Reading a nanobody's interface with an SCP2 domain, edit by edit

The surface this nanobody covers is built from helices, loops and a little strand, and it mixes oily and aromatic side chains with charged ones. It belongs to our target, an SCP2 domain-containing protein from a Gammaproteobacteria bacterium. Every structure and binding verdict here is computed, and none is measured.

Target sequence: MSASERKVAFASPEWVEIATEALEKLVAEHGEEGTAYSVCEAFVDGPAEFADEDGFAAWHFYVDGKNVRVSTGRESNVDIWLQGTYELALSGARVVYTPELLAEWEKNPPKRPDDANMKVEGDVKTLPTYLSELHNILAVQTA

Starting nanobody: EVQLVESGGGVVQPGGSLRLSCVASRIDVINSAIAWYRQTPGNQRDWLATILGLFPRLYADSVKGRFTVSRDNAKNTVYLQMNSLRPEDTALYYCRDYYTDYWGQGTLVTVSS

The two are predicted to dock like this:
Amino acid sequence: MSASERKVAFASPEWVEIATEALEKLVAEHGEEGTAYSVCEAFVDGPAEFADEDGFAAWHFYVDGKNVRVSTGRESNVDIWLQGTYELALSGARVVYTPELLAEWEKNPPKRPDDANMKVEGDVKTLPTYLSELHNILAVQTA
Amino acid sequence: EVQLVESGGGVVQPGGSLRLSCVASRIDVINSAIAWYRQTPGNQRDWLATILGLFPRLYADSVKGRFTVSRDNAKNTVYLQMNSLRPEDTALYYCRDYYTDYWGQGTLVTVSS
């Protein structure tokens, strides 16, 4: 782990740098001309070190073809807004999801998340399928 | 109490597309881990795709690039979009909620020329 992977705080500026690199690679490989989308992920009660004045740890990105632009912070002028409580989101953000883990879930069901701050705005069906790859890439480096 | 009802199965030619629906009641799909499985006679159920809360959509290697899982929160529905269908995709398709371990009744997909 330490030789090949380091871990950084979830949704911190350093984490967003790692997420930017991963997203750029996915978009370079899979991005399509004429396709554009934007996403903001915002987490309530983020660590004071990098949360904004309302307590959000957040990042957002725009993809246009193979071009990617990423920033820290909240942005409401996006196609998709994804919101949750930082600590609850973190518990999932660290997890590498594999068929083996899902088989473990059959023996030891995960706790149902009860997140009153959960919010999804926009039509998530419009997001490209390759974005589903982003989670596991980031999870191995998330603390 | 929890119910999951699959629909959208049918007969399609190889190379065709089909969209399956999984309508949930008594749970909110946004707060659930909903998965799609398929089964042929005499075999175990094969995991295909899972959609988790705010986070990722996961796919078995056998369906990556052809199948897409998605969610419509207003309709409390999870979808499986199946493209480039092959005869070996013929199966009974189920959705499942991991937290309650409730399974739907299944919807049959037949891919034949």
């Amino acid at each position: 782990m330490s030789a090949s992977e380091r871990k950084v705080a979830f949704a911190s500026p350093e984490w967003v740098e790692i997420a930017t690199e991963a997203l750029e690679k996915l978009v370079a490989e899979h991005g399509e001309e004429g396709t554009a989308y934007s996403v903001c992920e915002a987490f309530v009660d983020g660590p004071a070190e990098f949360a904004d004045e309302d307590g959000f740890a957040a990042w957002h990105f725009y993809v246009d073809g193979k071009n990617v632009r990423v920033s820290t912070g909240r942005e409401s002028n996006v196609d998709i807004w994804l919101q949750g409580t930082y600590e609850l989101a973190l518990s999932g953000a660290r997890v590498v999801y594999t068929p083996e883990l899902l088989a473990e879930w059959e023996k030891n069901p995960p706790k149902r998340p009860d997140d009153a701050n959960m919010k999804v705005e926009g039509d998530v069906k419009t997001l490209p399928t390759y974005l589903s790859e982003l989670h596991n890439i980031l999870a191995v480096q998330t603390a | 109490e929890v119910q999951l009802v699959e629909s959208g199965g049918g007969v399609v030619q190889p190379g065709g597309s089909l969209r399956l629906s999984c309508v949930a009641s008594r749970i909110d799909v946004i707060n659930s881990a909903i998965a799609w499985y398929r089964q042929t006679p005499g075999n175990q159920r094969d995991w295909l795709a899972t959609i988790l809360g705010l986070f990722p959509r996961l796919y078995a290697d056998s369906v990556k690039g052809r199948f897409t899982v998605s969610r419509d929160n207003a309709k409390n529905t999870v979808y499986l979009q199946m493209n480039s269908l092959r005869p070996e995709d013929t199966a009974l398709y189920y959705c499942r909620d991991y937290y309650t371990d409730y399974w739907g009744q299944g919807t049959l997909v037949t891919v034949s020329s």

Residues are numbered sequentially along each chain, without an antibody numbering scheme. In the starting model, the binder's CDR1 loop meets target R112, M118 and V120. CDR2 spreads across target L82, Y97, L102, W105, M118 and H135, while CDR3 reaches target L102, W105, E106 and the loop from P110 to P113.

A script picks the edits, all of them in the binder. Each candidate is made from and compared with the template, the best design so far, and its edits carry forward only if it becomes the new template.

1. A note on S32->H with L54->G: the pair greatly weakens predicted affinity. In the template, S32 in CDR1 hydrogen-bonds to target R112, and L54 in CDR2 rests against target L82 and M118. Histidine is much bulkier than serine, and glycine removes the oily side chain altogether. The candidate has no reliable modelled placement, and either edit could be responsible.

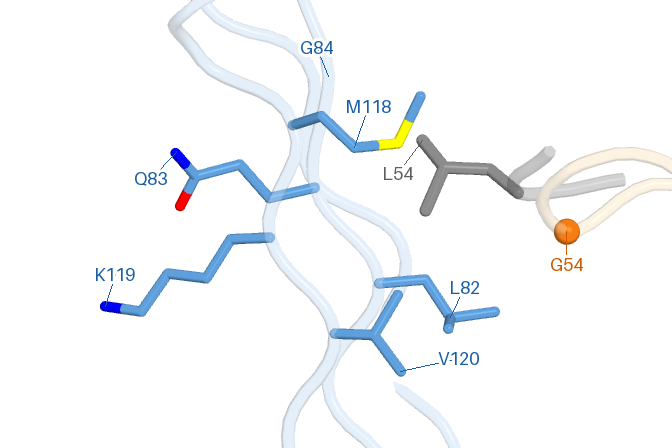
L54->G overlaid on the template's pose near target L82, M118 and V120, with the old side chain gray, the new residue orange and the target's residues blue. Dashes in these pictures mark polar contacts in a single prediction; the text goes by what most predictions agree on, which may be fewer bonds.

2. Within the binder, L54->Y and Y59->F sharply decrease predicted affinity. Both lie in CDR2, but Y59 has no consistent contact with the target, which makes position 54 the likelier cause. A rigid ring with a polar tip may fit poorly where leucine meets target L82 and M118, though the modelled complex is too uncertain to show it.

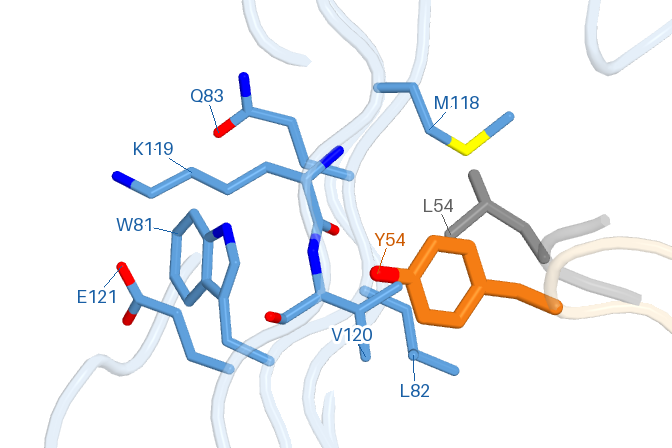
L54->Y overlaid on the template's pose beside target L82, M118 and V120.

3. The N31->K, L58->Y, Y98->P variant loses predicted affinity. N31 in CDR1 only grazes the target, L58 in CDR2 leans on target Y97, and the binder's Y98 in CDR3 lies against target L102 and W105. Proline removes that aromatic ring and constrains the backbone, a plausible cost, but no dependable pose emerges to separate the edits.

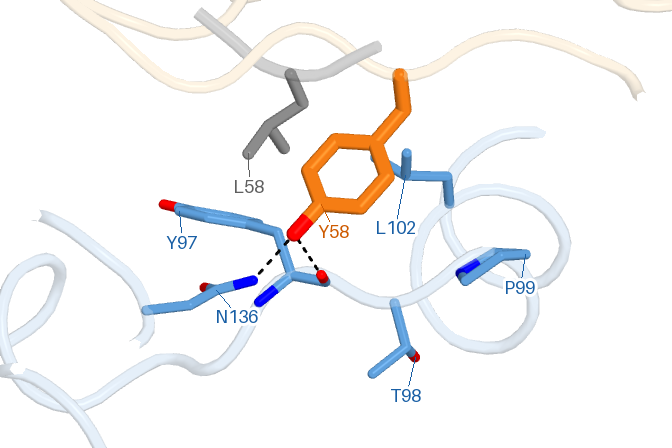
L58->Y beside target Y97, T98, P99 and L102.

4. If N31->L, Y59->N and Y99->S are introduced, the predicted verdict is severe impairment. Of the original residues, only Y99 in CDR3 makes substantial contact, lying along target P110, K111, R112 and P113. Aromatic rings sit well against proline and the long stems of basic side chains, and serine offers no such surface. That explanation is an inference, since the candidate's placement is unresolved.

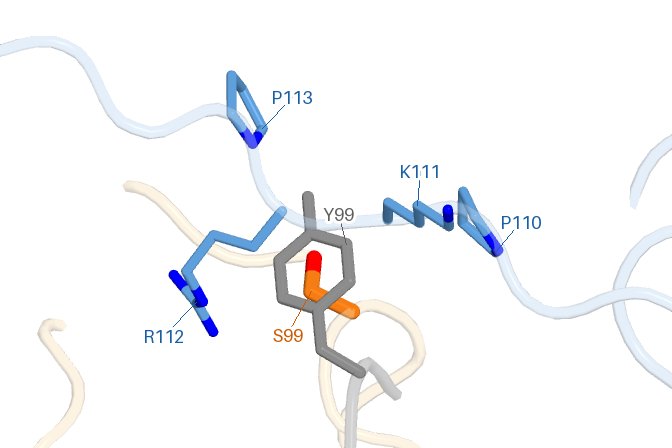
Y99->S beside the target loop from P110 to P113.

5. As for R57->V with L58->Y, predicted affinity weakens greatly. In CDR2, R57 merely brushes target V124, L127 and S132, while L58 touches target Y97. Valine branches close to the backbone and drops a charge, and tyrosine needs more room than leucine. No trustworthy pose results. L58->Y has now featured in two losses, although never alone.

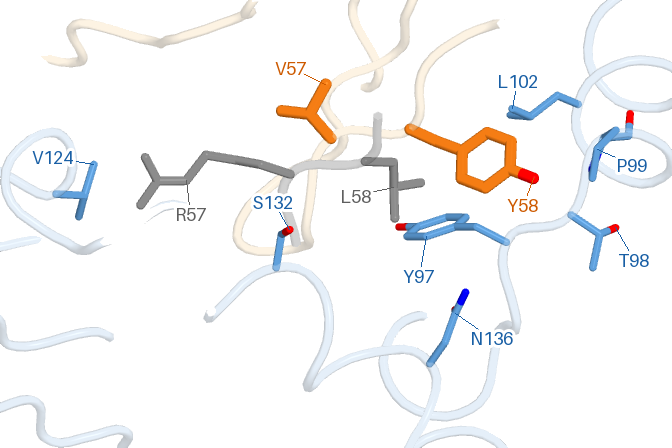
R57->V and L58->Y near target Y97, L102, V124 and S132.

6. Making the L54->R and D97->Y edits cuts the binder's expected affinity steeply. The first puts a charge where leucine meets the oily target residues L82 and M118. The second removes the CDR3 acid that forms a salt bridge with target R112. Both are chemically plausible losses, and the model cannot settle on a complex.

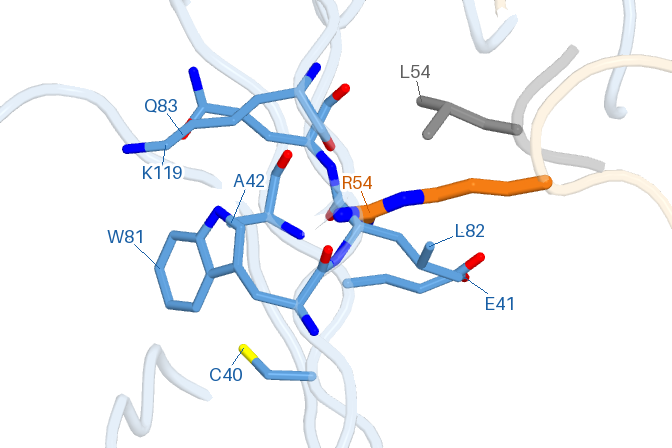
L54->R overlaid on the template's pose near target E41, W81 and L82.

7. The variant carrying L58->F and Y99->N loses much of its predicted affinity. Phenylalanine keeps position 58 hydrophobic but changes the shape presented to target Y97. Asparagine, like serine earlier, replaces the ring along the target's P110 to P113 loop with something small and polar. With the docking uncertain, neither edit can be singled out.

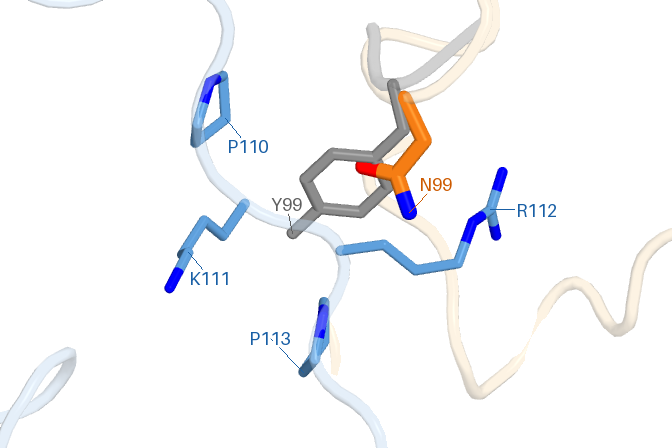
Y99->N overlaid on the template's pose beside target P110, K111, R112 and P113.

8. With R57->I, R96->N and Y99->E, the forecast for binding is heavy impairment. R57 makes only glancing contact, but R96 in CDR3 forms a salt bridge with target E106, which neutral asparagine cannot reproduce. Glutamate at 99 might seem a good partner for target K111 and R112, yet it sacrifices the ring. Any benefit from its charge fails to rescue this candidate, which has no convincing pose.

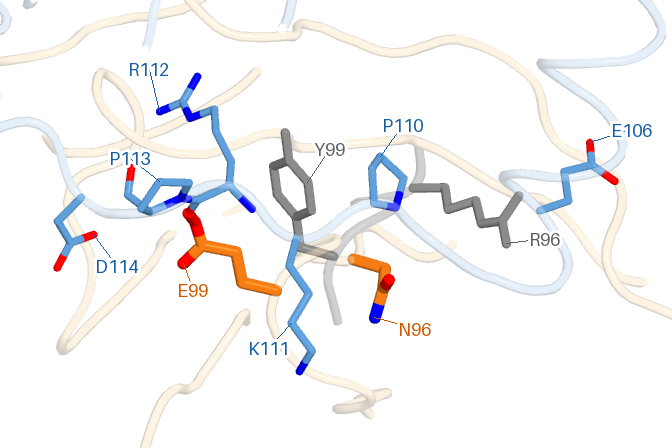
R96->N and Y99->E near target E106 and the loop from P110 to D114.

9. A note on L52->I, P56->G and R57->K: these CDR2 edits leave predicted affinity about as it is. Isoleucine keeps leucine's contacts with target Y97 and W105. Glycine gives up proline's fit against target Y97 and H135, only skimming target Y97 and S132. Meanwhile lysine settles against target S132, and the binder's framework Y37 picks up target E106. Gains and losses may cancel, and the template stays.

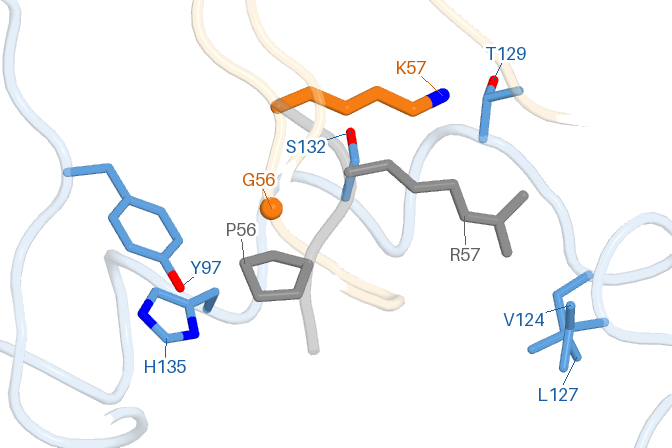
P56->G and R57->K near target Y97, S132 and H135.

10. Within the binder, T50->H and L54->G strongly decrease predicted affinity. T50 in CDR2 sits against target L102, where a larger, polar ring could crowd the interface. Glycine again strips away the side chain facing target L82 and M118. The pose is indeterminate, but both candidates with G54 fare badly, which casts suspicion on that edit.

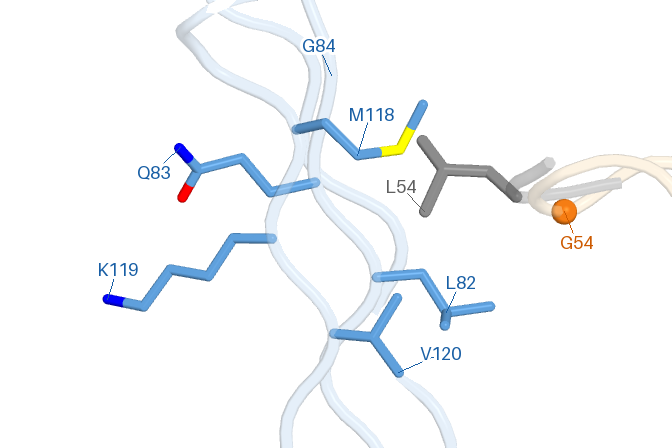
L54->G overlaid on the template's pose near target L82, M118 and V120.

11. The I30->V, R57->S variant suffers a large loss of predicted affinity. I30 in CDR1 touches target M118 and V120, and valine is just one carbon smaller. Serine removes the length and charge of an arginine that hardly reaches the target. The complex can no longer be modelled with confidence, and the template's contacts do not explain so large a drop.

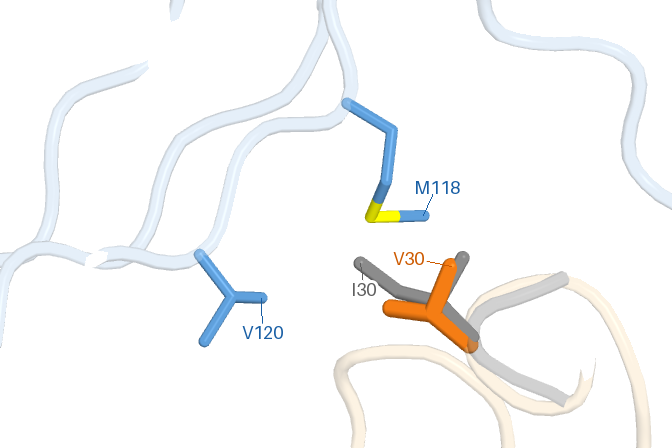
I30->V overlaid on the template's pose beside target M118 and V120.

12. If L54->Y, D97->E and Y98->F are introduced, the computed verdict is major impairment. The CDR3 edits are conservative: glutamate retains the charge that pairs with target R112, and phenylalanine retains the ring facing target L102 and W105. L54->Y is the bigger change and appeared in an earlier loss, so it is a reasonable suspect, though no firm pose confirms this.

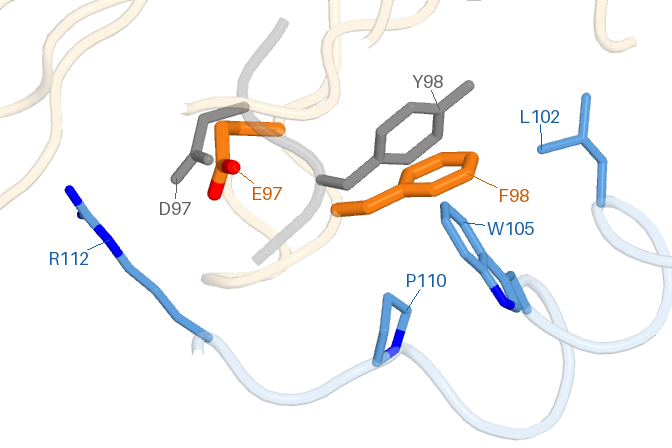
D97->E and Y98->F beside target L102, W105, P110 and R112.

13. As for L52->I, F55->Y and Y99->F, together they greatly improve predicted affinity. I52 retains the contacts with target Y97 and W105. F55 in CDR2 only grazed target E41 and H135, whereas tyrosine nestles against target Y97 and H135. F99 keeps target P110 and R112, trading target K111 and P113 for W105. The binder's S32 loses its hydrogen bond to target R112, so that bond appears dispensable. Fuller contact at 55 is an attractive explanation, but no edit is isolated. This candidate becomes the template.

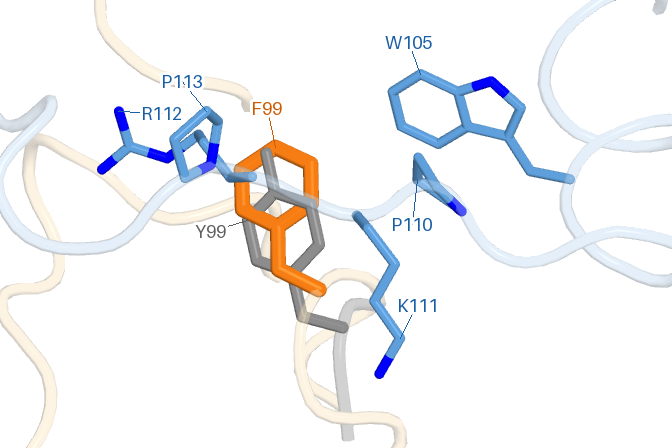
Y99->F beside target W105 and the loop from P110 to P113.

14. Making the Y55->E, L58->N and Y98->G edits drastically decreases the binder's predicted affinity. In the new template, Y55 contacts target Y97 and H135, L58 contacts target Y97, T98 and L102, and Y98 contacts target L102 and W105. Each edit removes hydrophobic surface facing this largely aromatic and oily patch. That probably explains why no credible pose remains.

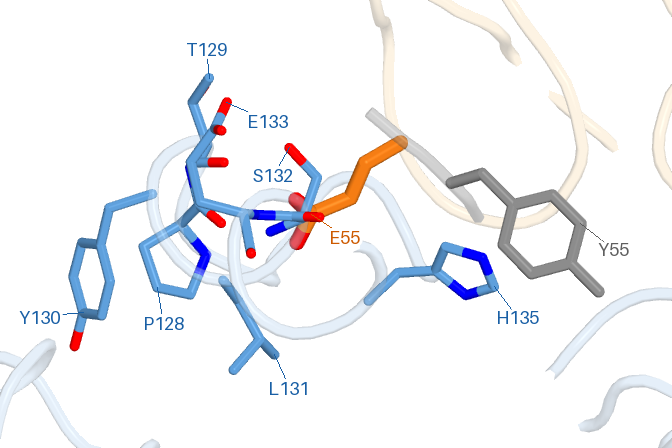
Y55->E overlaid on the template's pose near target S132, E133 and H135.

15. The Y55->R, F99->Y variant gains predicted affinity. Arginine keeps the contacts with target Y97 and H135, so position 55 need not be aromatic. Its long stem and flat, charged tip can both lie against rings. Y99, the starting residue restored, holds target P110 and R112 but lets go of W105, and the binder's P56 gains target N136. The edits share the credit, and this candidate takes over as the template.

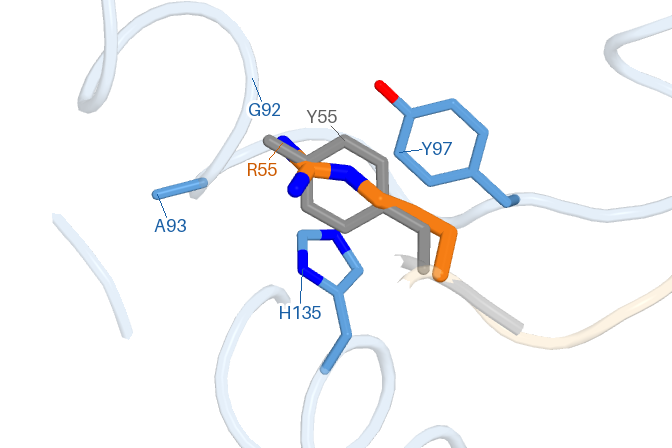
Y55->R beside target G92, A93, Y97 and H135.

16. With R55->S and P56->L, the prediction for binding is severe impairment. The binder shifts on the target. Serine leaves target Y97 and H135 for L82, while leucine moves into that vacated spot, abandoning proline's contacts with target S132, E133 and N136. The binder's N31 loses target N117 and a hydrogen bond to the backbone of target M118. Contacts gained by binder I30, S32 and Y37 evidently do not compensate.

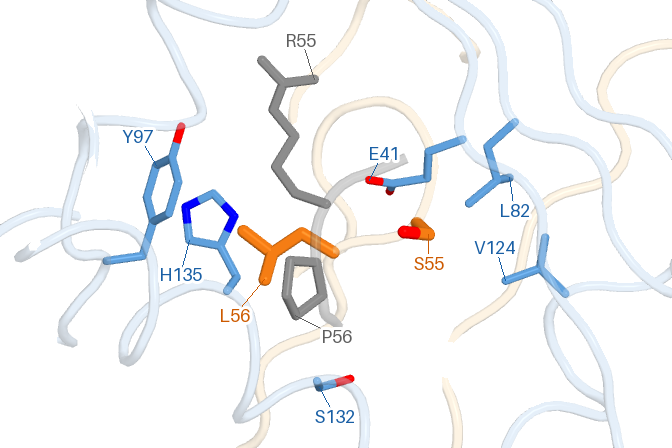
R55->S and P56->L near target L82, Y97, S132 and H135, with the old binder overlaid on the new pose.

17. A note on T50->L, R57->H and L58->M: these edits greatly weaken predicted affinity. Although larger than threonine, L50 only skims target L102 and W105, and H57 loses arginine's faint touch on target S132. M58 keeps leucine's contacts and adds target P99, which the binder's W47 loses. Binder N31 and P56 lose target N117 and N136 respectively, while binder Y37 and Y98 gain target E106. The rearrangement suggests a poorer fit, but the contacts alone do not explain the size of the loss.

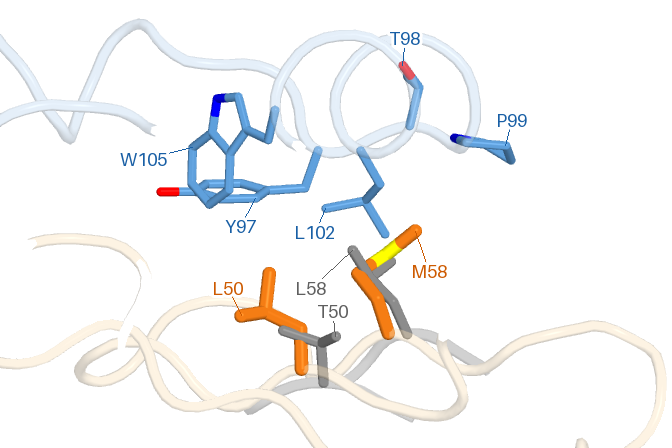
T50->L and L58->M beside target Y97, T98, P99, L102 and W105.

The best design is candidate 15. It differs from the start only by L52->I and F55->R, yet its predicted binding is far better and its interface is modelled with confidence.

Final nanobody: EVQLVESGGGVVQPGGSLRLSCVASRIDVINSAIAWYRQTPGNQRDWLATIIGLRPRLYADSVKGRFTVSRDNAKNTVYLQMNSLRPEDTALYYCRDYYTDYWGQGTLVTVSS

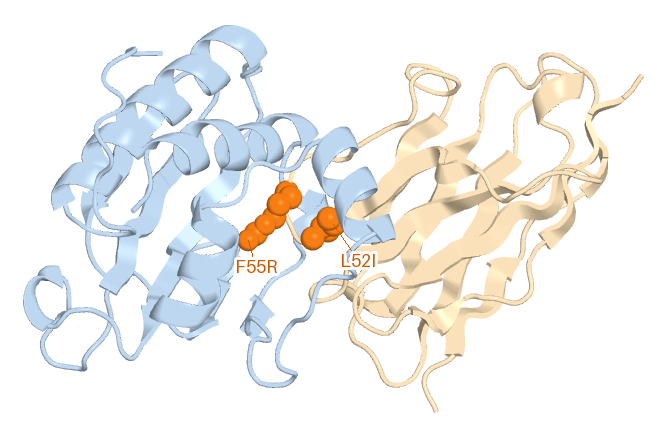
The whole final complex, with the target pale blue, the binder pale orange and the side chains that differ from the start as orange spheres.

So what does this target want? The predictions favor close coverage of its patch around Y97, P99, L102 and W105, supplied by binder W47, T50, I52, L58 and Y98. That means compact threonine at 50, branched hydrophobic side chains at 52 and 58, and rings at 47 and 98. Binder position 55 does best with a side chain that reaches target Y97 and H135, such as arginine or tyrosine. Position 99 favors an aromatic ring against target P110 and R112. Leucine at 54, against target L82, and isoleucine at 30, against target V120, are worth retaining, since every candidate replacing them scores far worse.

Polar contacts complete the modelled interface. Binder R96 and Y37 engage target E106, binder D72 pairs with target K125, and binder N31 hydrogen-bonds to target R112 and the backbone of M118. The framework residues among these contacts are never edited, so their importance is untested.

The predictions argue against small polar or acidic residues at binder positions 55 and 99, rings at 58, larger side chains at 50, and losing the ring at 98 or the positive charge at 57 or 96. Because every candidate combines edits, these are patterns across designs, and no single residue's effect is established.